User: The target is an HTH gntR-type domain-containing protein from an Acidobacteriota bacterium.

Target sequence: MTVEIRTNGGCTTMYEPLLARIRSEFVEMPGLHLTLPQAQRLWGLDERTCREILTALVDMRFLARRRNGSFARAPAGG

Starting nanobody, numbered sequentially: QVQLQESGGGLVQAGGSLRLSCAASGRTDSIYRYAWFRQTPGKEREFVAAIRWDGSNSLYADSVKGRLTISRGNAKNTVSLQMNVLKPDDTAVYYCAAVELTYGGARAYWGQGTQVTVSS

Computed backbone of the complex, before any changes:
């Protein structure tokens, strides 16, 4: 899956490496759960970029939002 | 590869303090972030705190913010977790993690954990 980010004056396609790294961190660290601001701080990302990546991972059913608004690994199988 | 060794756990009364330490050895040059997680029996392991490899930029779970402080230790390749105003809910096994970037992803290394028990 390809996630597109608009940048100043254009649209940047294919930031798959960043999405892949973030996905890998959630895989490698069970129990990682982050609110949007915490994720921004952890990875040094602006709000739009961070929201788009995390939302893409939720849309892929890899992550889910917890009741407190944080993002975490989705339950396996459903 | 990277090996992590936690130390400093133990039994403490509520309101007390402990300082955990984590020493990394092996190929540590590629580690870009250290973290602490904790786990109680029957629950998922949960994130506690993280710090960038150079000691800048720290992050805390809301449940521990203001009470726990992550910092780089004085010794090379160490990270510490200062734990103040401890509560019984802080009772858990605390795990150190180190994260390295790999081609196309990331890899985490884990310590064996150290038990922290806070009595009321």
């Amino acid at each position: 899956m390809t996630v597109e980010i608009r940048t100043n004056g254009g649209c940047t396609t294919m930031y798959e490496p960043l999405l892949a790294r973030i996905r890998s961190e959630f895989v490698e660290m069970p129990g990682l759960h982050l609110t949007l601001p915490q994720a921004q701080r952890l990875w040094g990302l602006d709000e739009r970029t961070c929201r788009e990546i995390l939302t893409a991972l939720v849309d892929m059913r890899f992550l889910a939002r917890r009741r407190n608004g944080s993002f975490a690994r989705a339950p396996a199988g459903g | 590869q990277v090996q992590l060794q936690e130390s400093g756990g133990g039994l403490v009364q509520a309101g007390g303090s402990l300082r955990l330490s984590c020493a990394a050895s092996g190929r540590t040059d590629s580690i870009y972030r250290y973290a602490w997680f904790r786990q109680t029996p029957g629950k998922e392991r949960e994130f506690v705190a993280a710090i960038r490899w150079d000691g800048s930029n720290s992050l805390y779970a809301d449940s521990v913010k203001g009470r726990l402080t992550i910092s780089r230790g004085n010794a090379k390749n160490t990270v510490s977790l200062q734990m103040n105003v401890l509560k019984p809910d802080d009772t858990a096994v605390y795990y150190c993690a180190a994260v390295e970037l790999t081609y196309g992803g990331a890899r985490a290394y884990w310590g064996q954990g150290t038990q922290v028990t806070v009595s009321s």

All structures and binding changes here are computed predictions, not laboratory measurements.

The first mutant is N57Y+A106S. In the nanobody's CDR2, N57 lies against the target's R41 and hydrogen-bonds to its backbone, while A106 in CDR3 grazes the target's R21, S24, E25 and E28. What happens?

Model: Computed binding goes down sharply. The mutant cannot be placed reliably on the target, so it is unclear whether the bulky tyrosine or the polar serine is responsible.

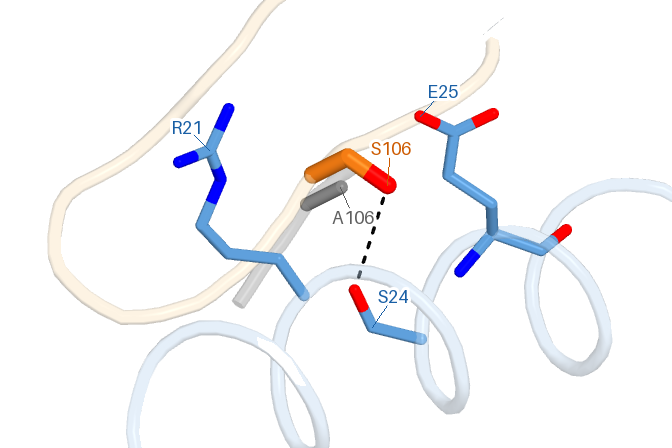
A106S beside target R21, S24 and E25, with the old side chain gray, the new one orange and target residues blue. These views use one predicted model apiece and draw its polar contacts as dashes; the text counts only contacts that most of the models share.

User: What about L101F+G105D, both in CDR3? L101 rests on the target's R21, and G105 skims A20, R21 and S24.

Model: This pair is predicted to weaken binding. F101 reaches the target's R21 and E25, D105 only brushes S24, and the binder's A106 settles against the helix. However, framework W110 loses its hydrogen bond to the target's E28 backbone, suggesting an unfavorable shift of the loop.

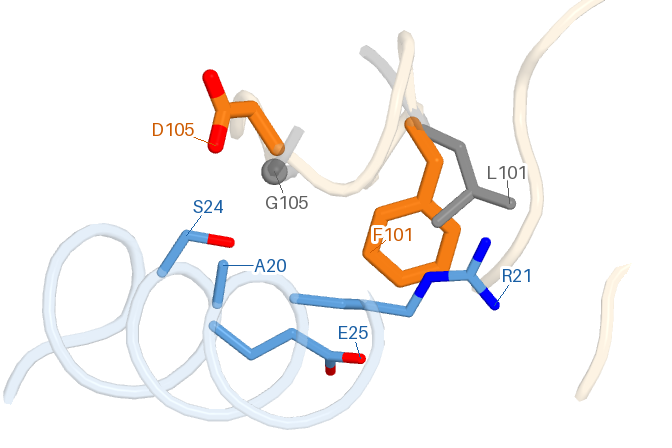
L101F+G105D with target A20, R21, S24 and E25.

User: And L101E+A108H? L101 contacts the target's R21, while A108, late in CDR3, sits against E28 and hydrogen-bonds to it through its own backbone.

Model: Predicted affinity decreases greatly, and no dependable complex emerges. Histidine may crowd the target's E28, or the new glutamate may be repelled by its E25.

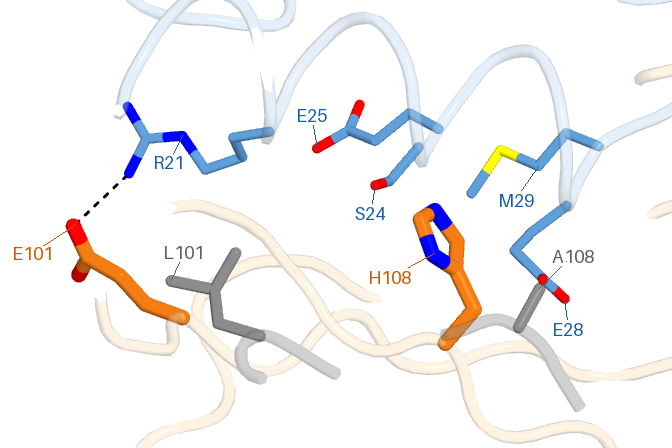
L101E+A108H near target R21, E25 and E28.

User: How does A108R do alone, at that same contact with the target's E28?

Model: It underperforms badly in silico, with no trustworthy binding mode. Arginine beside glutamate might suggest a salt bridge, but a backbone hydrogen bond holds the chains close here, probably leaving little room for a long side chain.

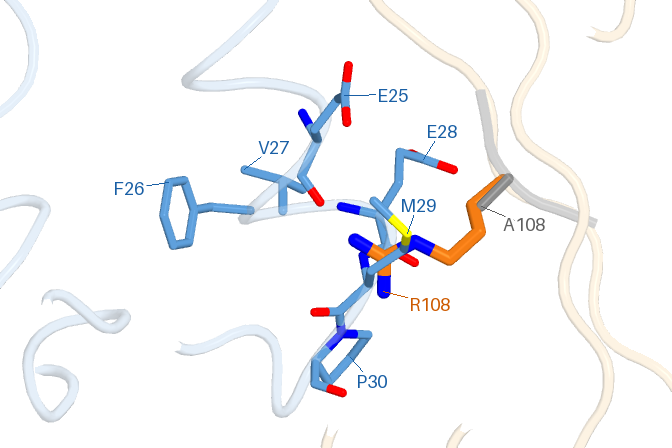
A108R laid onto the earlier design's pose, near target E25, E28 and M29.

User: Next is L59I+V99L. L59 in CDR2 lies against the target's helical Q38, R41 and L42, and V99 in CDR3 touches M29.

Model: Computed binding goes up, making this the current lead. I59 keeps the same partners, L99 spans the target's E25 and M29, and the binder's Y32 now leans on E25. Leucine's longer reach plausibly fills a gap, though either substitution could supply the gain.

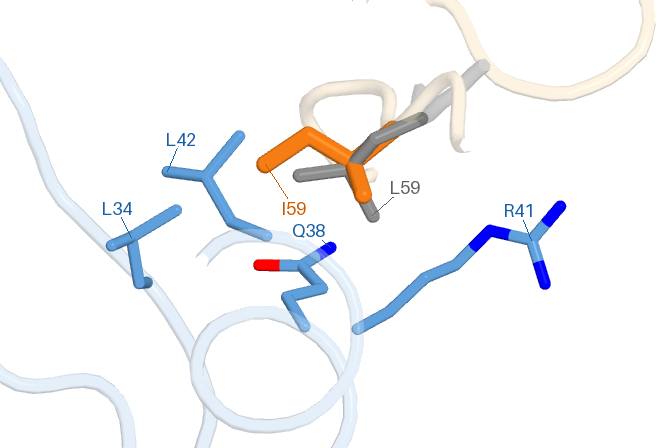
L59I with target L34, Q38, R41 and L42.

User: What does R107G do to the current lead? This CDR3 arginine only grazes the target's E28.

Model: It is predicted to weaken binding severely, leaving the complex uncertain. So light a contact does not explain that. Arginine may support the loop's shape or offer longer-range attraction to the target's glutamates.

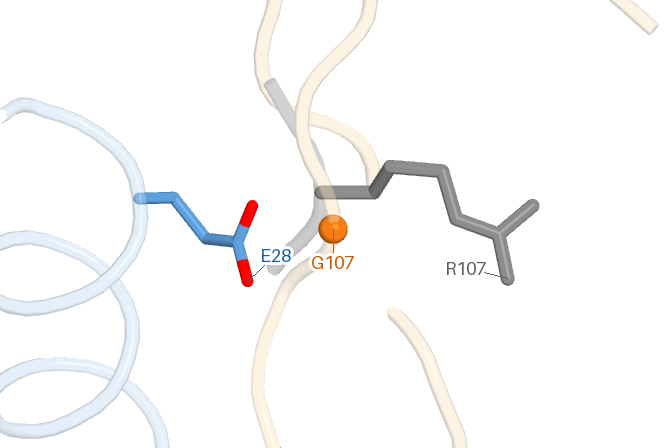
R107G beside target E28.

User: Consider I59L+Y103F. I59 touches the target's Q38, R41 and L42, while Y103 in CDR3 has no consistent partner there.

Model: Predicted affinity decreases. L59 retains the target's Q38 and L42 but lets go of R41, which the binder's N57 now touches, and F103 still has no steady contact. Isoleucine's branching may fit better, but the lost tyrosine hydroxyl could also matter.

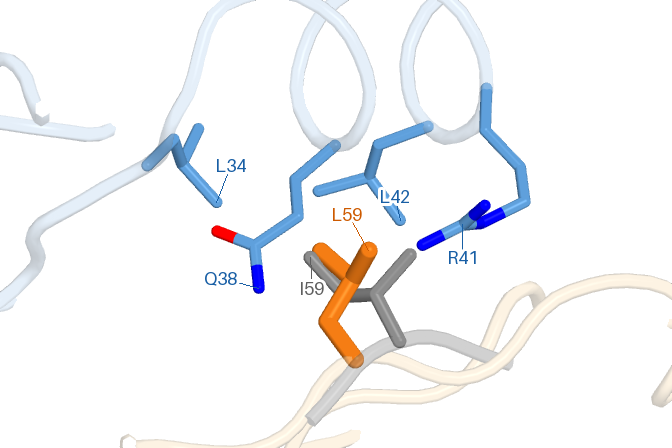
I59L with target L34, Q38, R41 and L42.

User: And Y32Q+L99Y? Y32 in CDR1 lies against the target's R21 and E25, hydrogen-bonding to the latter. L99 covers E25 and M29.

Model: The mutant falls far short of the current lead in silico. Q32 loses steady contact, while Y99 keeps both partners and adds a hydrogen bond to the target's R21 backbone. That bond evidently cannot offset the cost, perhaps from wedging a ring into leucine's space.

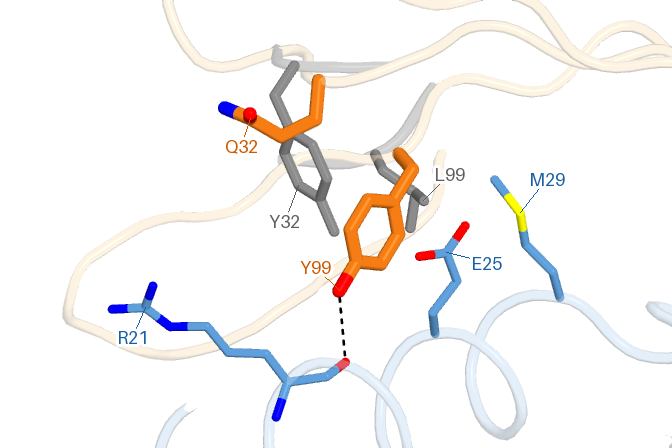
Y32Q+L99Y with target R21, E25 and M29.

User: What about Y32S+L101G? Y32 has those same contacts with the target's R21 and E25, and L101 now just brushes R21.

Model: Together they are predicted to strengthen binding, and both carry forward into the current lead. S32 and G101 only skim the target's R21, but the binder's A106 now nestles against S24 and E25. Removing bulk may let CDR3 approach the helix more closely, though neither substitution is tested alone.

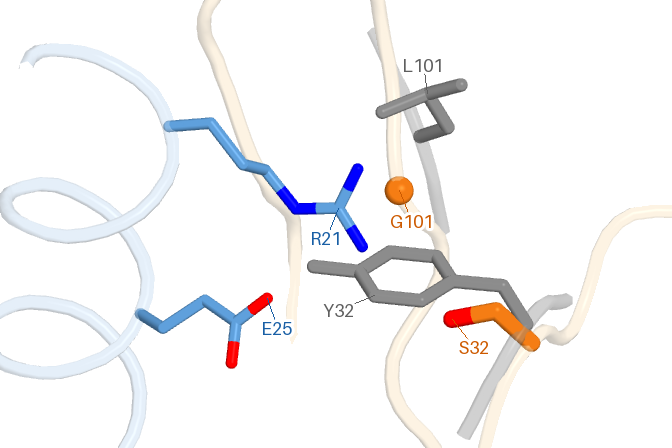
Y32S+L101G near target R21 and E25.

User: How does I59D+G105S fare? In the current lead, I59 rests on the target's R41 and L42, and G105 lightly touches R21 and S24.

Model: Computed binding drops steeply, and the model finds no convincing arrangement. Although the target's R41 is positive, burying aspartate beside L42 is probably costly. The serine's share is unknown.

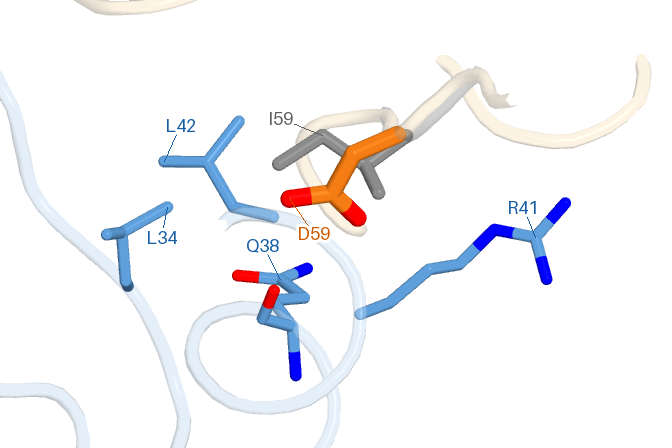
I59D laid onto the earlier design's pose, with target L34, Q38, R41 and L42.

User: Next comes L99N+T102Y in CDR3. L99 contacts the target's E25 and M29, and T102 grazes R21.

Model: Predicted affinity decreases substantially. N99 keeps only the target's M29. Y102 reaches P17 and R21, and the binder's E100 backbone bonds to R21, yet these additions do not compensate. A polar amide is likely a poor replacement for leucine against methionine.

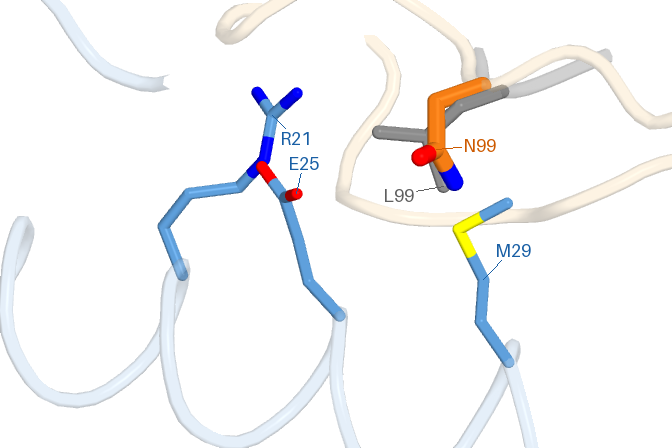
L99N with target R21, E25 and M29.

User: What if L99Y is made alone, replacing the leucine that meets the target's E25 and M29?

Model: It underperforms by a wide margin in silico, with no reliable placement. Tyrosine is therefore enough to do the damage in this background, which suggests a site suited to a medium-sized aliphatic side chain.

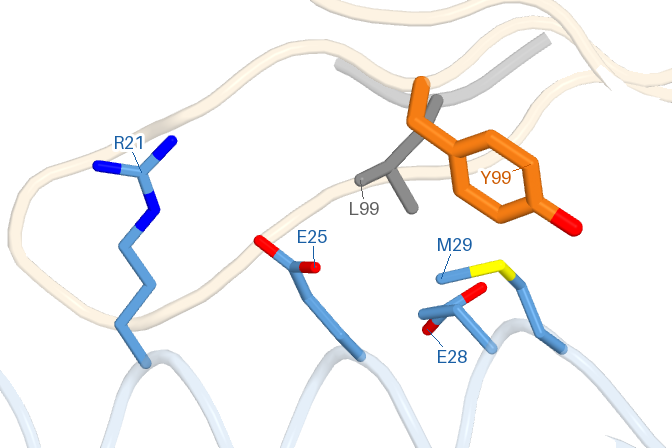
L99Y near target R21, E25, E28 and M29.

User: And G105L? The glycine makes only glancing contact with the target's R21 and S24.

Model: Predicted affinity increases, and this becomes the current lead. L105 lies against the target's A20 and S24, and the backbones of binder residues E100 and G101 hydrogen-bond to R21. The binder's I59 regains Q38, although its R33 loses a bond to the L42 backbone. Leucine probably covers an exposed patch of helix and steadies the loop.

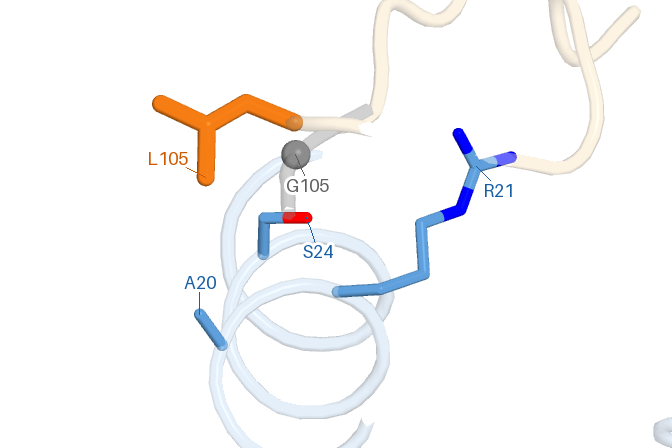
G105L with target A20, R21 and S24.

User: What about A106N+A108K? A106 now sits against the target's R21, S24 and E25, with a backbone hydrogen bond to S24. A108 similarly touches and bonds to E28.

Model: Computed binding goes down dramatically, and the docking becomes uncertain. Both alanines lie close to the helix, so either larger side chain could push the loop away.

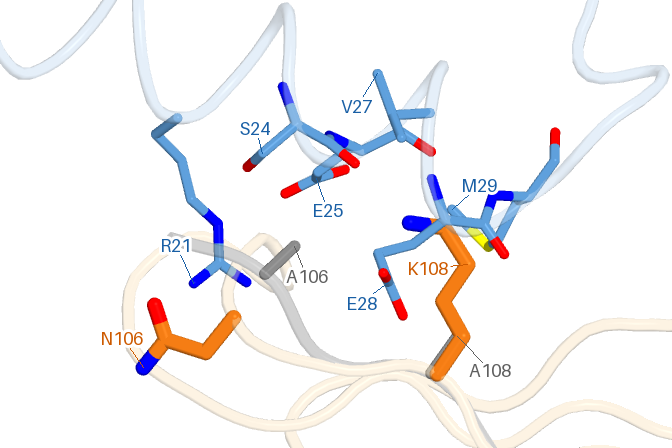
A106N+A108K laid onto the earlier design's pose, near target S24, E25 and E28.

User: How about S58P in CDR2? S58 hydrogen-bonds through its backbone to the target's R41.

Model: Predicted affinity is essentially unchanged, so the current lead stays. P58 preserves the bond, presumably through its carbonyl, since proline has no amide hydrogen. The binder's N57 also gains hydrogen bonding to R41, without evident benefit.

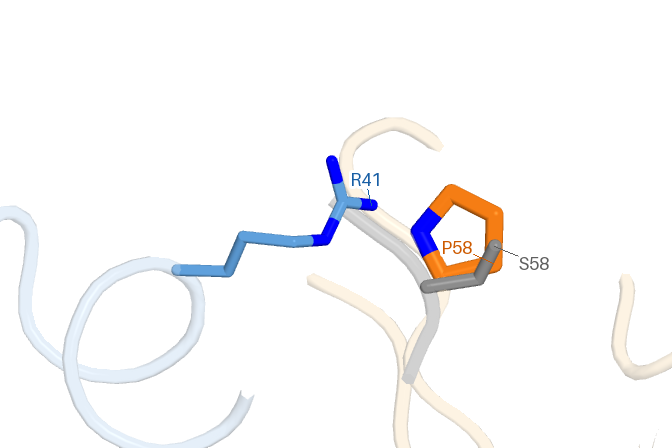
S58P beside target R41.

User: And R107Y+A108F? R107 brushes the target's E28, while A108 holds it through close contact and a backbone bond.

Model: The pair is predicted to weaken binding markedly, and no credible complex forms. Phenylalanine may not fit in alanine's space, and losing the arginine may add to the cost.

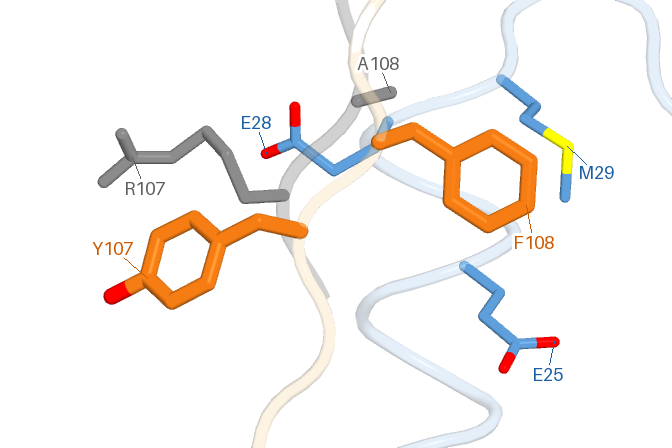
R107Y+A108F near target E25, E28 and M29.

User: What happens with I59Y+L105T? I59 contacts the target's Q38, R41 and L42, and L105 covers A20 and S24.

Model: This mutant underperforms heavily in silico. Y59 trades the target's R41 for L34, while in the binder's framework F47 loses L34 and D62 loses its bond to Q38. T105 merely skims R21 and S24. The ring may displace its neighbors, and threonine seems too short and polar to replace leucine.

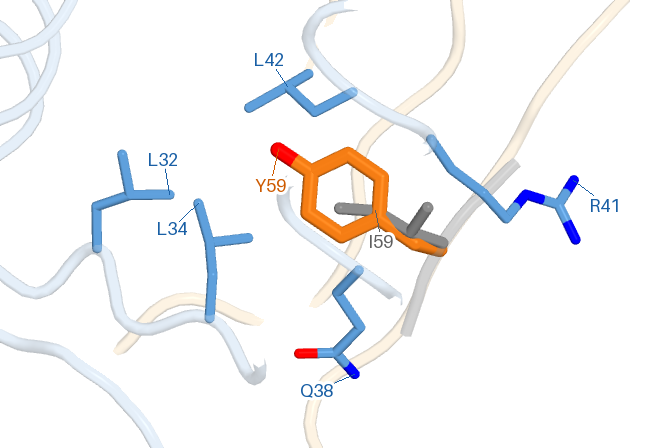
I59Y with target L32, L34, Q38, R41 and L42.

User: Now take R33V+A106L. R33 in CDR1 forms a salt bridge with the target's E25 and touches L42. A106 meets R21, S24 and E25, bonding to S24 through its backbone.

Model: Predicted affinity falls a long way. V33 keeps the target's L42 but cannot form the salt bridge, and L106 loses E25 and the S24 bond. The binder's E100 and G101 release R21, and D62 releases Q38, despite new CDR2 contacts. Both lost charge pairing and a lifted CDR3 are plausible causes.

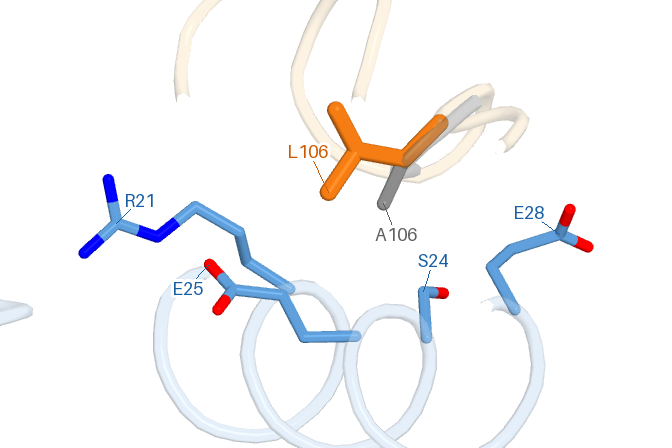
A106L with target R21, S24, E25 and E28.

User: What does A108H do by itself, where alanine touches and bonds to the target's E28?

Model: Computed binding goes down sharply, with no dependable pose. As with arginine, one substitution here suffices, supporting the inference that space is tight.

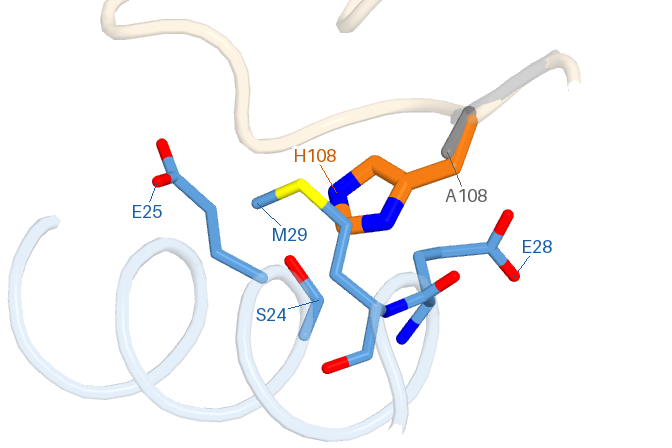
A108H laid onto the earlier design's pose, near target S24, E25, E28 and M29.

User: Which design is best overall, and what does this target want?

Model: The best carries Y32S+L59I+V99L+L101G+G105L. It far outperforms the starting nanobody in silico, and its interface is predicted with confidence.

Its sequence is: QVQLQESGGGLVQAGGSLRLSCAASGRTDSISRYAWFRQTPGKEREFVAAIRWDGSNSIYADSVKGRLTISRGNAKNTVSLQMNVLKPDDTAVYYCAALEGTYGLARAYWGQGTQVTVSS

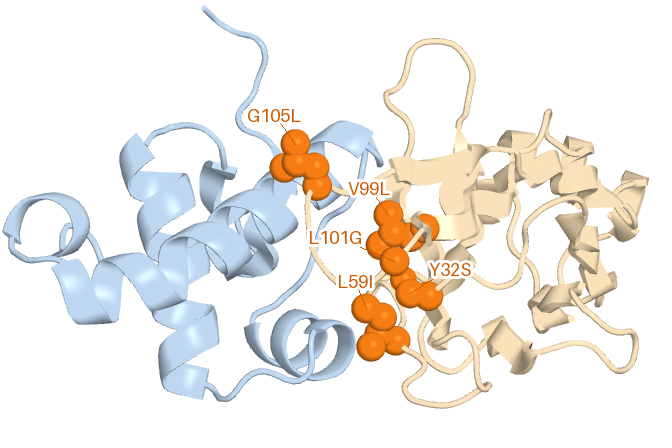
The final complex, with the target pale blue, the binder pale orange and side chains that differ from the start as orange spheres.

The predictions favor a CDR3 lying close along the target's helix from A20 to E28. The backbones of binder residues 100, 101, 103 and 104 hydrogen-bond to the target's R21, and those of A106 and A108 to S24 and E28. Alanine is preferred at 106 and especially 108, with arginine retained at 107. Small residues at 32 and 101 are favored as a pair.

Aliphatic side chains suit three binder positions: leucine at 105 against the target's A20 and S24, leucine at 99 against E25 and M29, and isoleucine at 59 against Q38, R41 and L42. The binder's R33 supplies a salt bridge to E25. Framework F37, F47 and W110 cover the target's loop from M29 to L34, while Y60 and D62 bond to Q38, though these framework positions are never varied. Position 58 contributes through its backbone and tolerates proline.

The predictions argue against bulk at 108, glycine at 107 and tyrosine at 99. With less certainty, since the evidence comes from paired substitutions, they also disfavor enlarging 106, removing R33, placing polar residues at 59, 99 or 105, and putting a ring at 59.